Side-chain changes in a minibinder against a C-type lectin domain

The target is a C-type lectin domain-containing protein from Neognathae, possibly just one domain of it: MDQSRKGCSCPHCPEQWVTYRESCYFFSQEKKDWNSSQESCWAQGAHLLVISNTSEIAGLLPEDAHQISLIGLQNRTGSGWTWEDGSKLSGQKVLSNTLVQKCAVLLEGAIHASSCEVFAPRICEKSLQ

The starting minibinder has 82 residues: PSEEDRKAMRRLIELLEKYLDASPEEKKKIIEEVLEQVAILEKSENETIRKNAKLLRENIDVQYGELHPNFAKVIIALFKIQ

The two are predicted to dock like this:
Amino acid sequence: MDQSRKGCSCPHCPEQWVTYRESCYFFSQEKKDWNSSQESCWAQGAHLLVISNTSEIAGLLPEDAHQISLIGLQNRTGSGWTWEDGSKLSGQKVLSNTLVQKCAVLLEGAIHASSCEVFAPRICEKSLQ
Amino acid sequence: PSEEDRKAMRRLIELLEKYLDASPEEKKKIIEEVLEQVAILEKSENETIRKNAKLLRENIDVQYGELHPNFAKVIIALFKIQ
């Protein structure tokens, strides 16, 4: 495929996006609910963060960071906790109680169940070219 | 955020942190004080502050003066990043 050899600085992430392994990440300071956050990620050709393993969290967010971000995890009726890429939550704990909250945030290195209507920053992710 | 917003948010965070460690007898009183700060913050010119304050009010069980602990932790974090 000759196009992959054409001379841009490829592959690279857009300006203000963080490169980590084979993905680009955007850490929004703008606060929106879950649906608006997902739409904002889609507008940039991305999606809300999907965590494939715990090393991804450690590499992106130092454990001492005091931040909260909406991520691409929802608890769907009939399916349970499911990432936006369709994969099911596996090997990770969602900190929650007996009340049903259907969205999630990343807070202090852990996944917390959250209302889908909290107004919060987001992490968008897309594949490196 | 305004100075009034910052004062109310500091008080709100303090109250919610107390709520998480409070005895059942103390919780209802703390929630009454939480609602006083919520009333201030719901009038904020800052959209994020207004919306998260309204969401907090909607998640308080006024009949029993109760708030889900996980939701309290999330709300504390949201106001701390303001």

The site is mostly loops, with some strand residues alongside. Helix 3 of the binder gathers E47, T48, K51 and N52 around the target's F119, with L55 on the neighboring V118. Helix 4 sets V74 against target H112 and lays A77, L78 and I81 over a largely nonpolar target patch of I68, L107, V118, A120 and P121. All structures and binding changes here are computational predictions, not observations. Each step mutates the template, meaning the best binder so far.

Introducing F71D into the binder greatly raises its predicted affinity. The phenylalanine, on helix 4, only grazes target Q101, and the aspartate sits lightly against target S96, N97 and Q101. A small carboxylate plausibly suits these hydroxyl and amide groups better than an aromatic ring does, though such faint contacts hardly explain the size of the gain. D71 goes into the template.

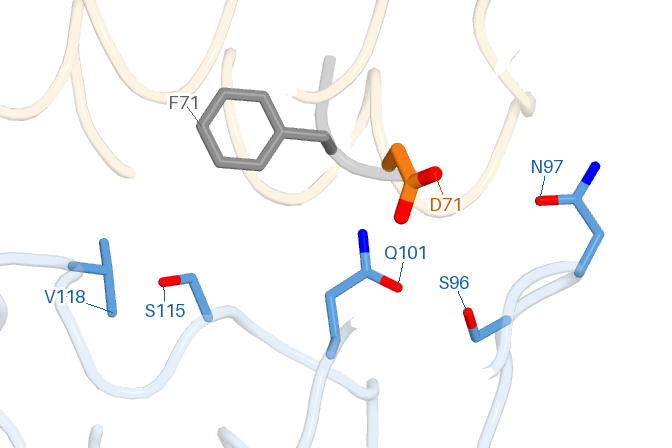
F71D beside target S96, N97 and Q101, with the old side chain in gray, the new one in orange and target residues in blue. Only one of the repeated predictions is pictured each time, with dashes for its possible hydrogen bonds; the text counts only contacts that most of the models share.

Predicted affinity after L78I is essentially unchanged. On helix 4, the leucine rests on target I68, V118 and A120. Isoleucine keeps I68 and V118 but lets go of A120, while binder V74 picks up target V105. The patch seems to accept either branching pattern, and the template keeps L78.

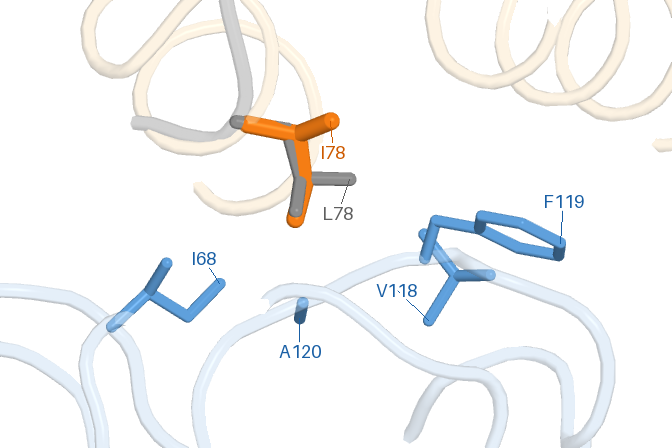
L78I among target I68, V118, F119 and A120.

Compared with the template, D71R produces much looser binding in the model. Arginine lies against target Q101 more closely than the aspartate does, but no longer brushes S96 and N97, and binder L55 loses target E117. With phenylalanine also faring poorly, I infer that this spot disfavors bulk, and the reversed charge may add to the cost. D71 stays.

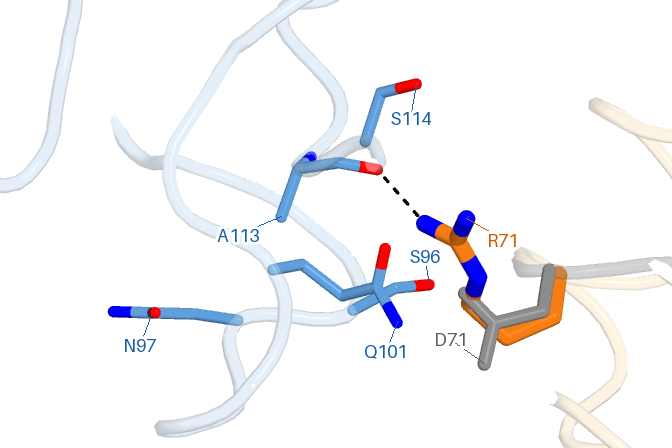
D71R with target S96, N97, Q101, A113 and S114.

If I81M is applied, binding is expected to stay about level. Near the end of helix 4, isoleucine contacts target K31 and P121, and methionine keeps both while adding I68. One nonpolar side chain apparently stands in for another, with no clear benefit from the extra reach, so I81 remains.

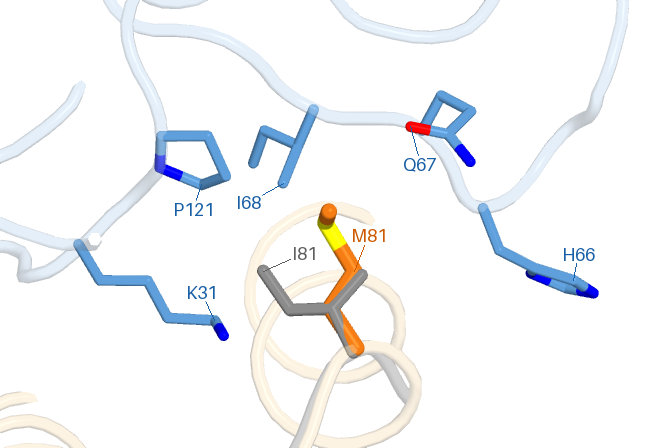
I81M near target K31, I68 and P121.

The prediction for A77L is a drop in affinity. The helix 4 alanine already meets target I68 and L107, and leucine holds these while extending to H66. More contact is not always a better fit: the helix probably lies close enough here that a methyl group fills the available room. A77 is kept.

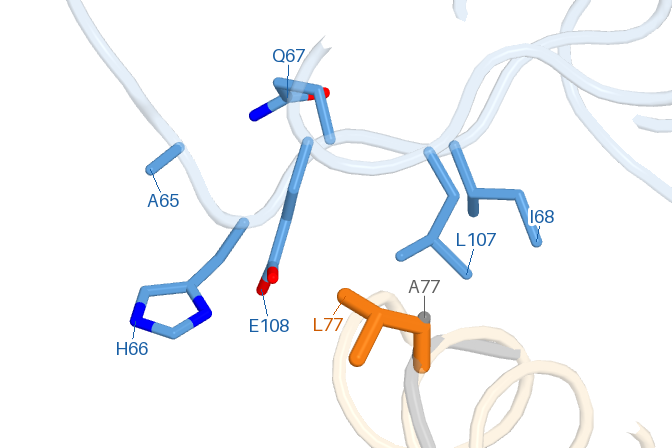
A77L against target H66, I68 and L107.

E47L/K73H/I81K is predicted to be strongly unfavorable for binding. On helix 3, L47 leans on target F119 as the glutamate does. On helix 4, K73 skims target L107, and histidine skims both L107 and H112. The larger change is at binder position 81, where lysine leaves target K31 and P121 for H66 and I68, hydrogen-bonding to the H66 backbone. A charge beside the nonpolar patch is a reasonable suspect, but the mutations cannot be separated, and none is kept.

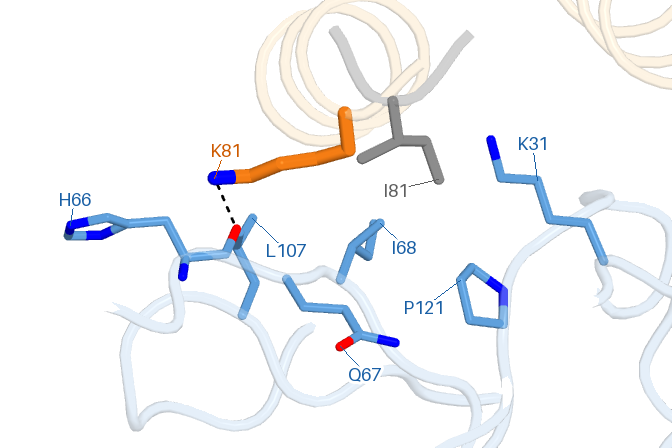
I81K with target K31, H66, I68 and P121.

Introducing N52S/V74R/Q82M sharply lowers predicted affinity. In the template, N52 on helix 3 hydrogen-bonds to the backbone of target F119, V74 sits on target H112, and the terminal Q82 just reaches target K31. The mutant cannot be placed reliably on the target, so there are no new contacts to read. Serine may be too short for the hydrogen bond, or arginine too large for the valine's place, but both are guesses. The template stands.

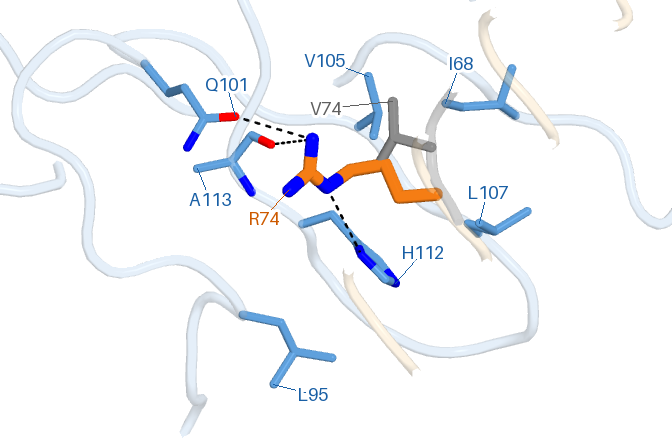
V74R with target V105, L107, H112 and A113.

Computed affinity after I81E is reduced. Glutamate gives up the isoleucine's contacts with target K31 and P121, lying instead along Q67 and hydrogen-bonding to the I68 backbone. Binder V74 also gains target I68. The new bond presumably fails to repay the cost of drawing a charged group out of water, which would fit the tolerance for methionine. I81 stays.

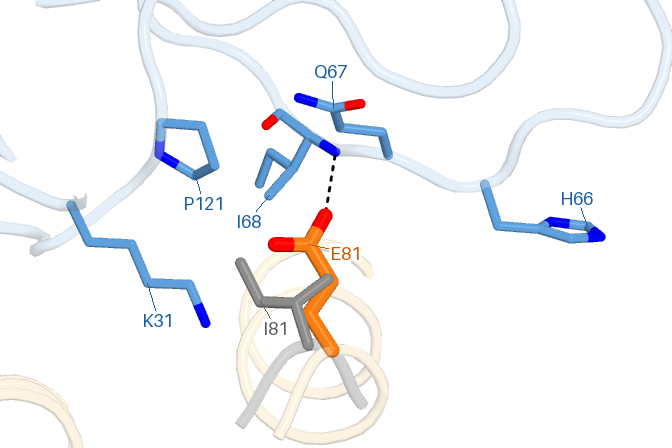
I81E beside target K31, Q67, I68 and P121.

Relative to the template, A77F gives looser predicted binding. The ring retains the alanine's contacts with target I68 and L107 and reaches E108, while H68, in a binder loop, gains target T98. Leucine and phenylalanine both add contact and both do worse, which strengthens the case that space is limited here. The alanine is retained.

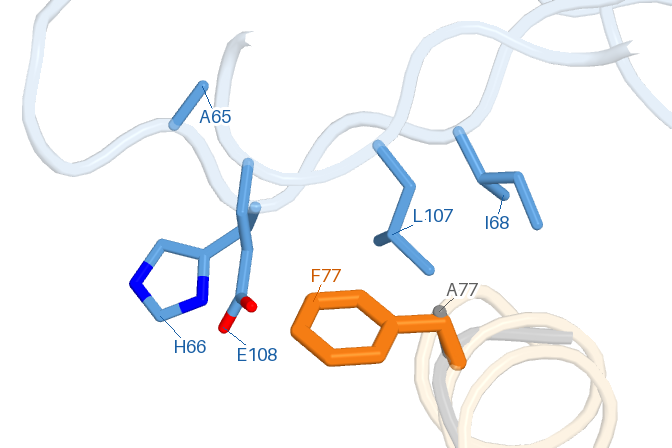
A77F next to target I68, L107 and E108.

If K51W is applied, modelled binding goes down. The helix 3 lysine lies against target F119. Tryptophan does too, and it also contacts target E117 and hydrogen-bonds to its backbone. These contacts do not explain the loss, although a large, rigid indole may be awkward to accommodate. The mutation is dropped.

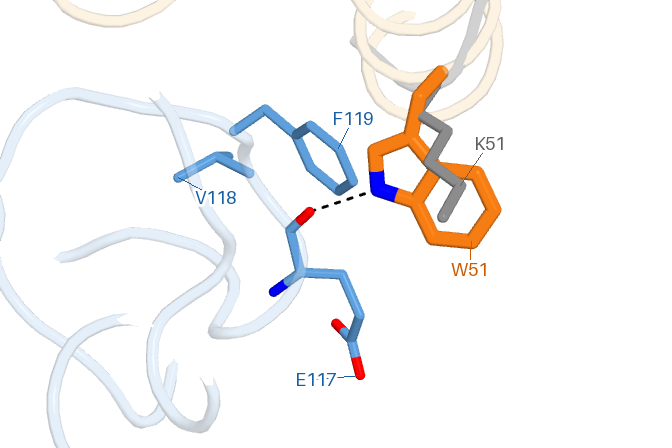
K51W with target E117, V118 and F119.

For T48E/A77K/L78Y, the computed affinity falls steeply. The template has T48 on target F119, A77 on target I68 and L107, and L78 on target I68, V118 and A120, whereas the mutant has no trustworthy bound arrangement. Two charges and a bulky phenol could all sit badly on this nonpolar surface. Lysine at 77 fits the earlier trouble with larger residues there, but cannot be singled out. None is carried forward.

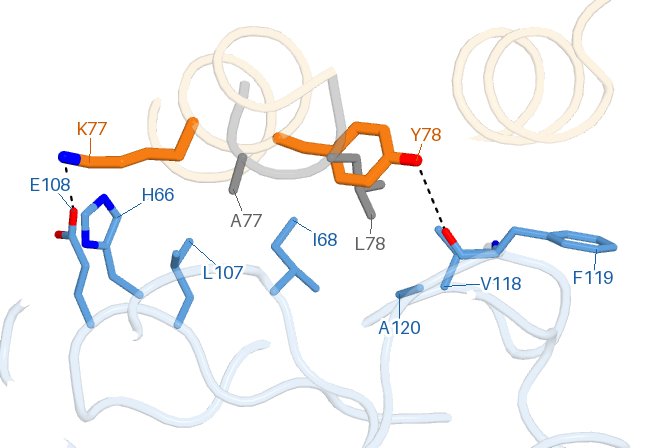
L78Y and A77K with target I68, L107, V118 and A120.

I81L is predicted to be roughly neutral for binding. Leucine keeps target P121 and trades K31 for I68. Isoleucine, methionine and leucine thus perform alike, suggesting that nonpolar character matters more than exact shape at this end of helix 4. The template keeps its isoleucine.

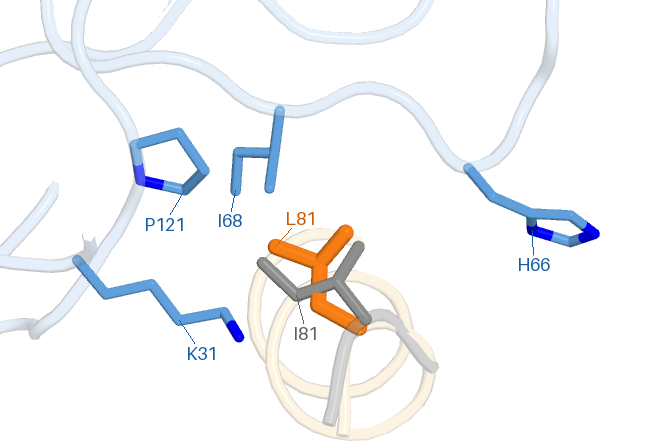
I81L among target K31, I68 and P121.

Introducing K51A leaves predicted affinity about where it is. Alanine still touches target F119, despite lacking most of the lysine's length and all of its charge. The lysine therefore seems to bring little net benefit, but trimming it gains nothing clear, and the template is unchanged.

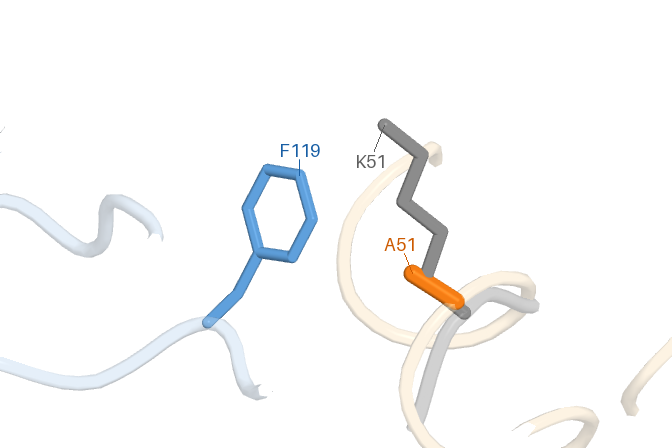
K51A beside target F119.

Predicted affinity after K51T is greatly improved. Threonine contacts target F119, as lysine, alanine and tryptophan all do, so the contact alone does not account for the difference. Perhaps a compact, branched side chain fits snugly where alanine is too small, lysine too flexible and tryptophan too large. T51 joins D71 in the template.

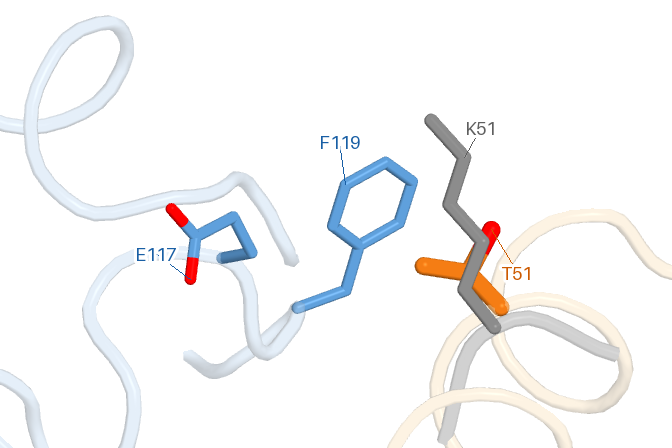
K51T with target E117 and F119.

Compared with that template, T48W/N59L/N70Y produces tighter modelled binding. On helix 3, W48 keeps the threonine's contact with target F119 but not with K31. Farther along, N59 only grazes target Q101, whereas leucine settles onto N97, V100 and Q101. On helix 4, N70 has no consistent partner, and tyrosine reaches target L95, S96 and H112.

The neighbors adjust as well. Binder T51 shifts from target F119 to E117 and V118, binder L55 moves from target E117 to Q101, and binder N52 loses its hydrogen bond to the target F119 backbone. Broader coverage of the target loop from L95 to Q101 may outweigh those losses, but the credit belongs to the set, and all three mutations enter the template.

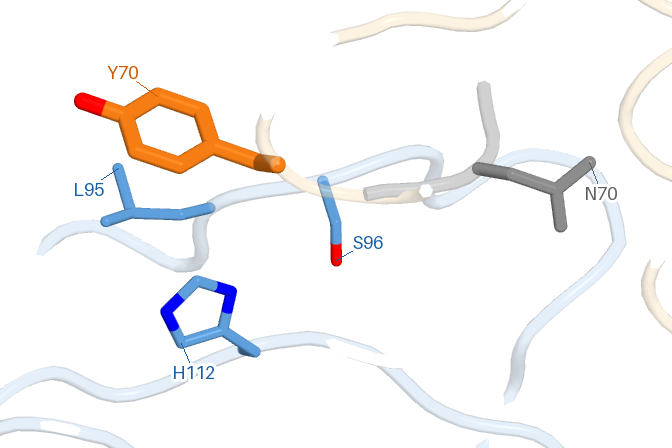
N70Y with target L95, S96 and H112, the old binder laid onto the new pose.

If D71S is applied, binding is expected to fall a long way. In the current template the aspartate nestles against target S96 and N97 and hydrogen-bonds to the N97 backbone and to Q101. Serine makes no lasting contact, and binder L55 and L59 lose target Q101 and N97, respectively. Being small and polar is apparently not enough: the carboxylate seems to have the reach and the acceptor atoms to hold this loop against the binder. D71 stays.

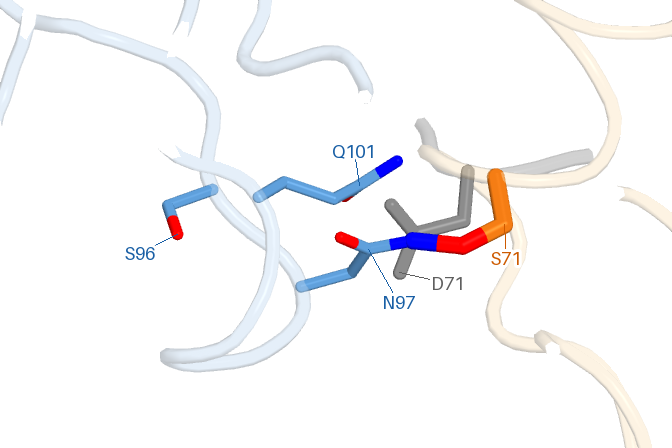
D71S beside target S96, N97 and Q101.

With E47K, the affinity prediction is about flat. The helix 3 glutamate leans on target F119, while lysine finds no stable partner, and binder T51 loses target V118. Since both the charge and the contact can change with little effect, position 47 looks peripheral. The template keeps E47.

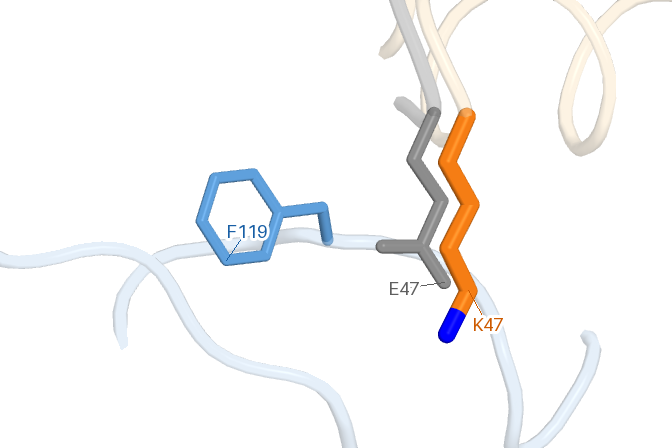
E47K near target F119.

D71H/K73M/V74I is computed to be highly unfavorable for binding. All three sit on helix 4, where the template's D71 hydrogen-bonds to target N97 and Q101, K73 lightly brushes target L107 and E108, and V74 rests on target H112. The mutant's placement is too uncertain to assign contacts. Losing the aspartate would fit the arginine and serine results, though the other two mutations may contribute. None is adopted.

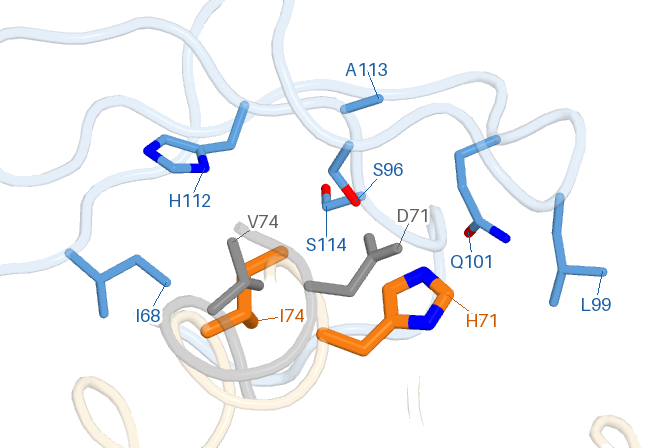
V74I and D71H with target S96, Q101, H112 and A113.

The best design overall carries T48W/K51T/N59L/N70Y/F71D, has a confidently modelled interface, and is predicted to bind far better than the start: PSEEDRKAMRRLIELLEKYLDASPEEKKKIIEEVLEQVAILEKSENEWIRTNAKLLRELIDVQYGELHPYDAKVIIALFKIQ

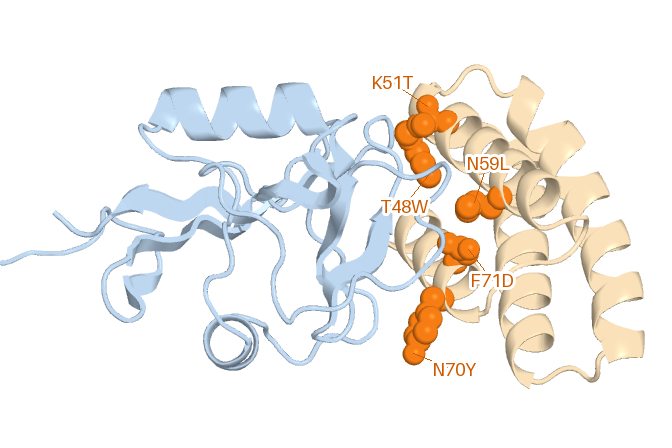
The whole final complex, with the target in pale blue, the binder in pale orange and the side chains that differ from the start as orange spheres.

For this target, the predictions most clearly favor aspartate at binder position 71, facing the target's S96, N97 and Q101. Phenylalanine, arginine and serine all do far worse there. They also favor threonine at binder position 51, beside the target stretch from E117 to F119, over lysine, alanine and especially tryptophan. W48, L59 and Y70 are favored as a group, placing large hydrophobic or aromatic side chains on target F119, H112 and the loop from L95 to Q101.

Over the target patch around I68, the predictions favor a nonpolar face on helix 4: alanine at 77, leucine or isoleucine at 78, and isoleucine, leucine or methionine at 81. Binder V74 stays on target H112 but is never tested alone, while binder position 47 tolerates either charge. The things to avoid are bulk at 77, charge at 81 (shown for glutamate, only suspected for lysine) and any loss of the aspartate at 71. An added contact or hydrogen bond does not by itself improve predicted binding, which seems to depend on the side chain suiting both the space and the polarity of its site.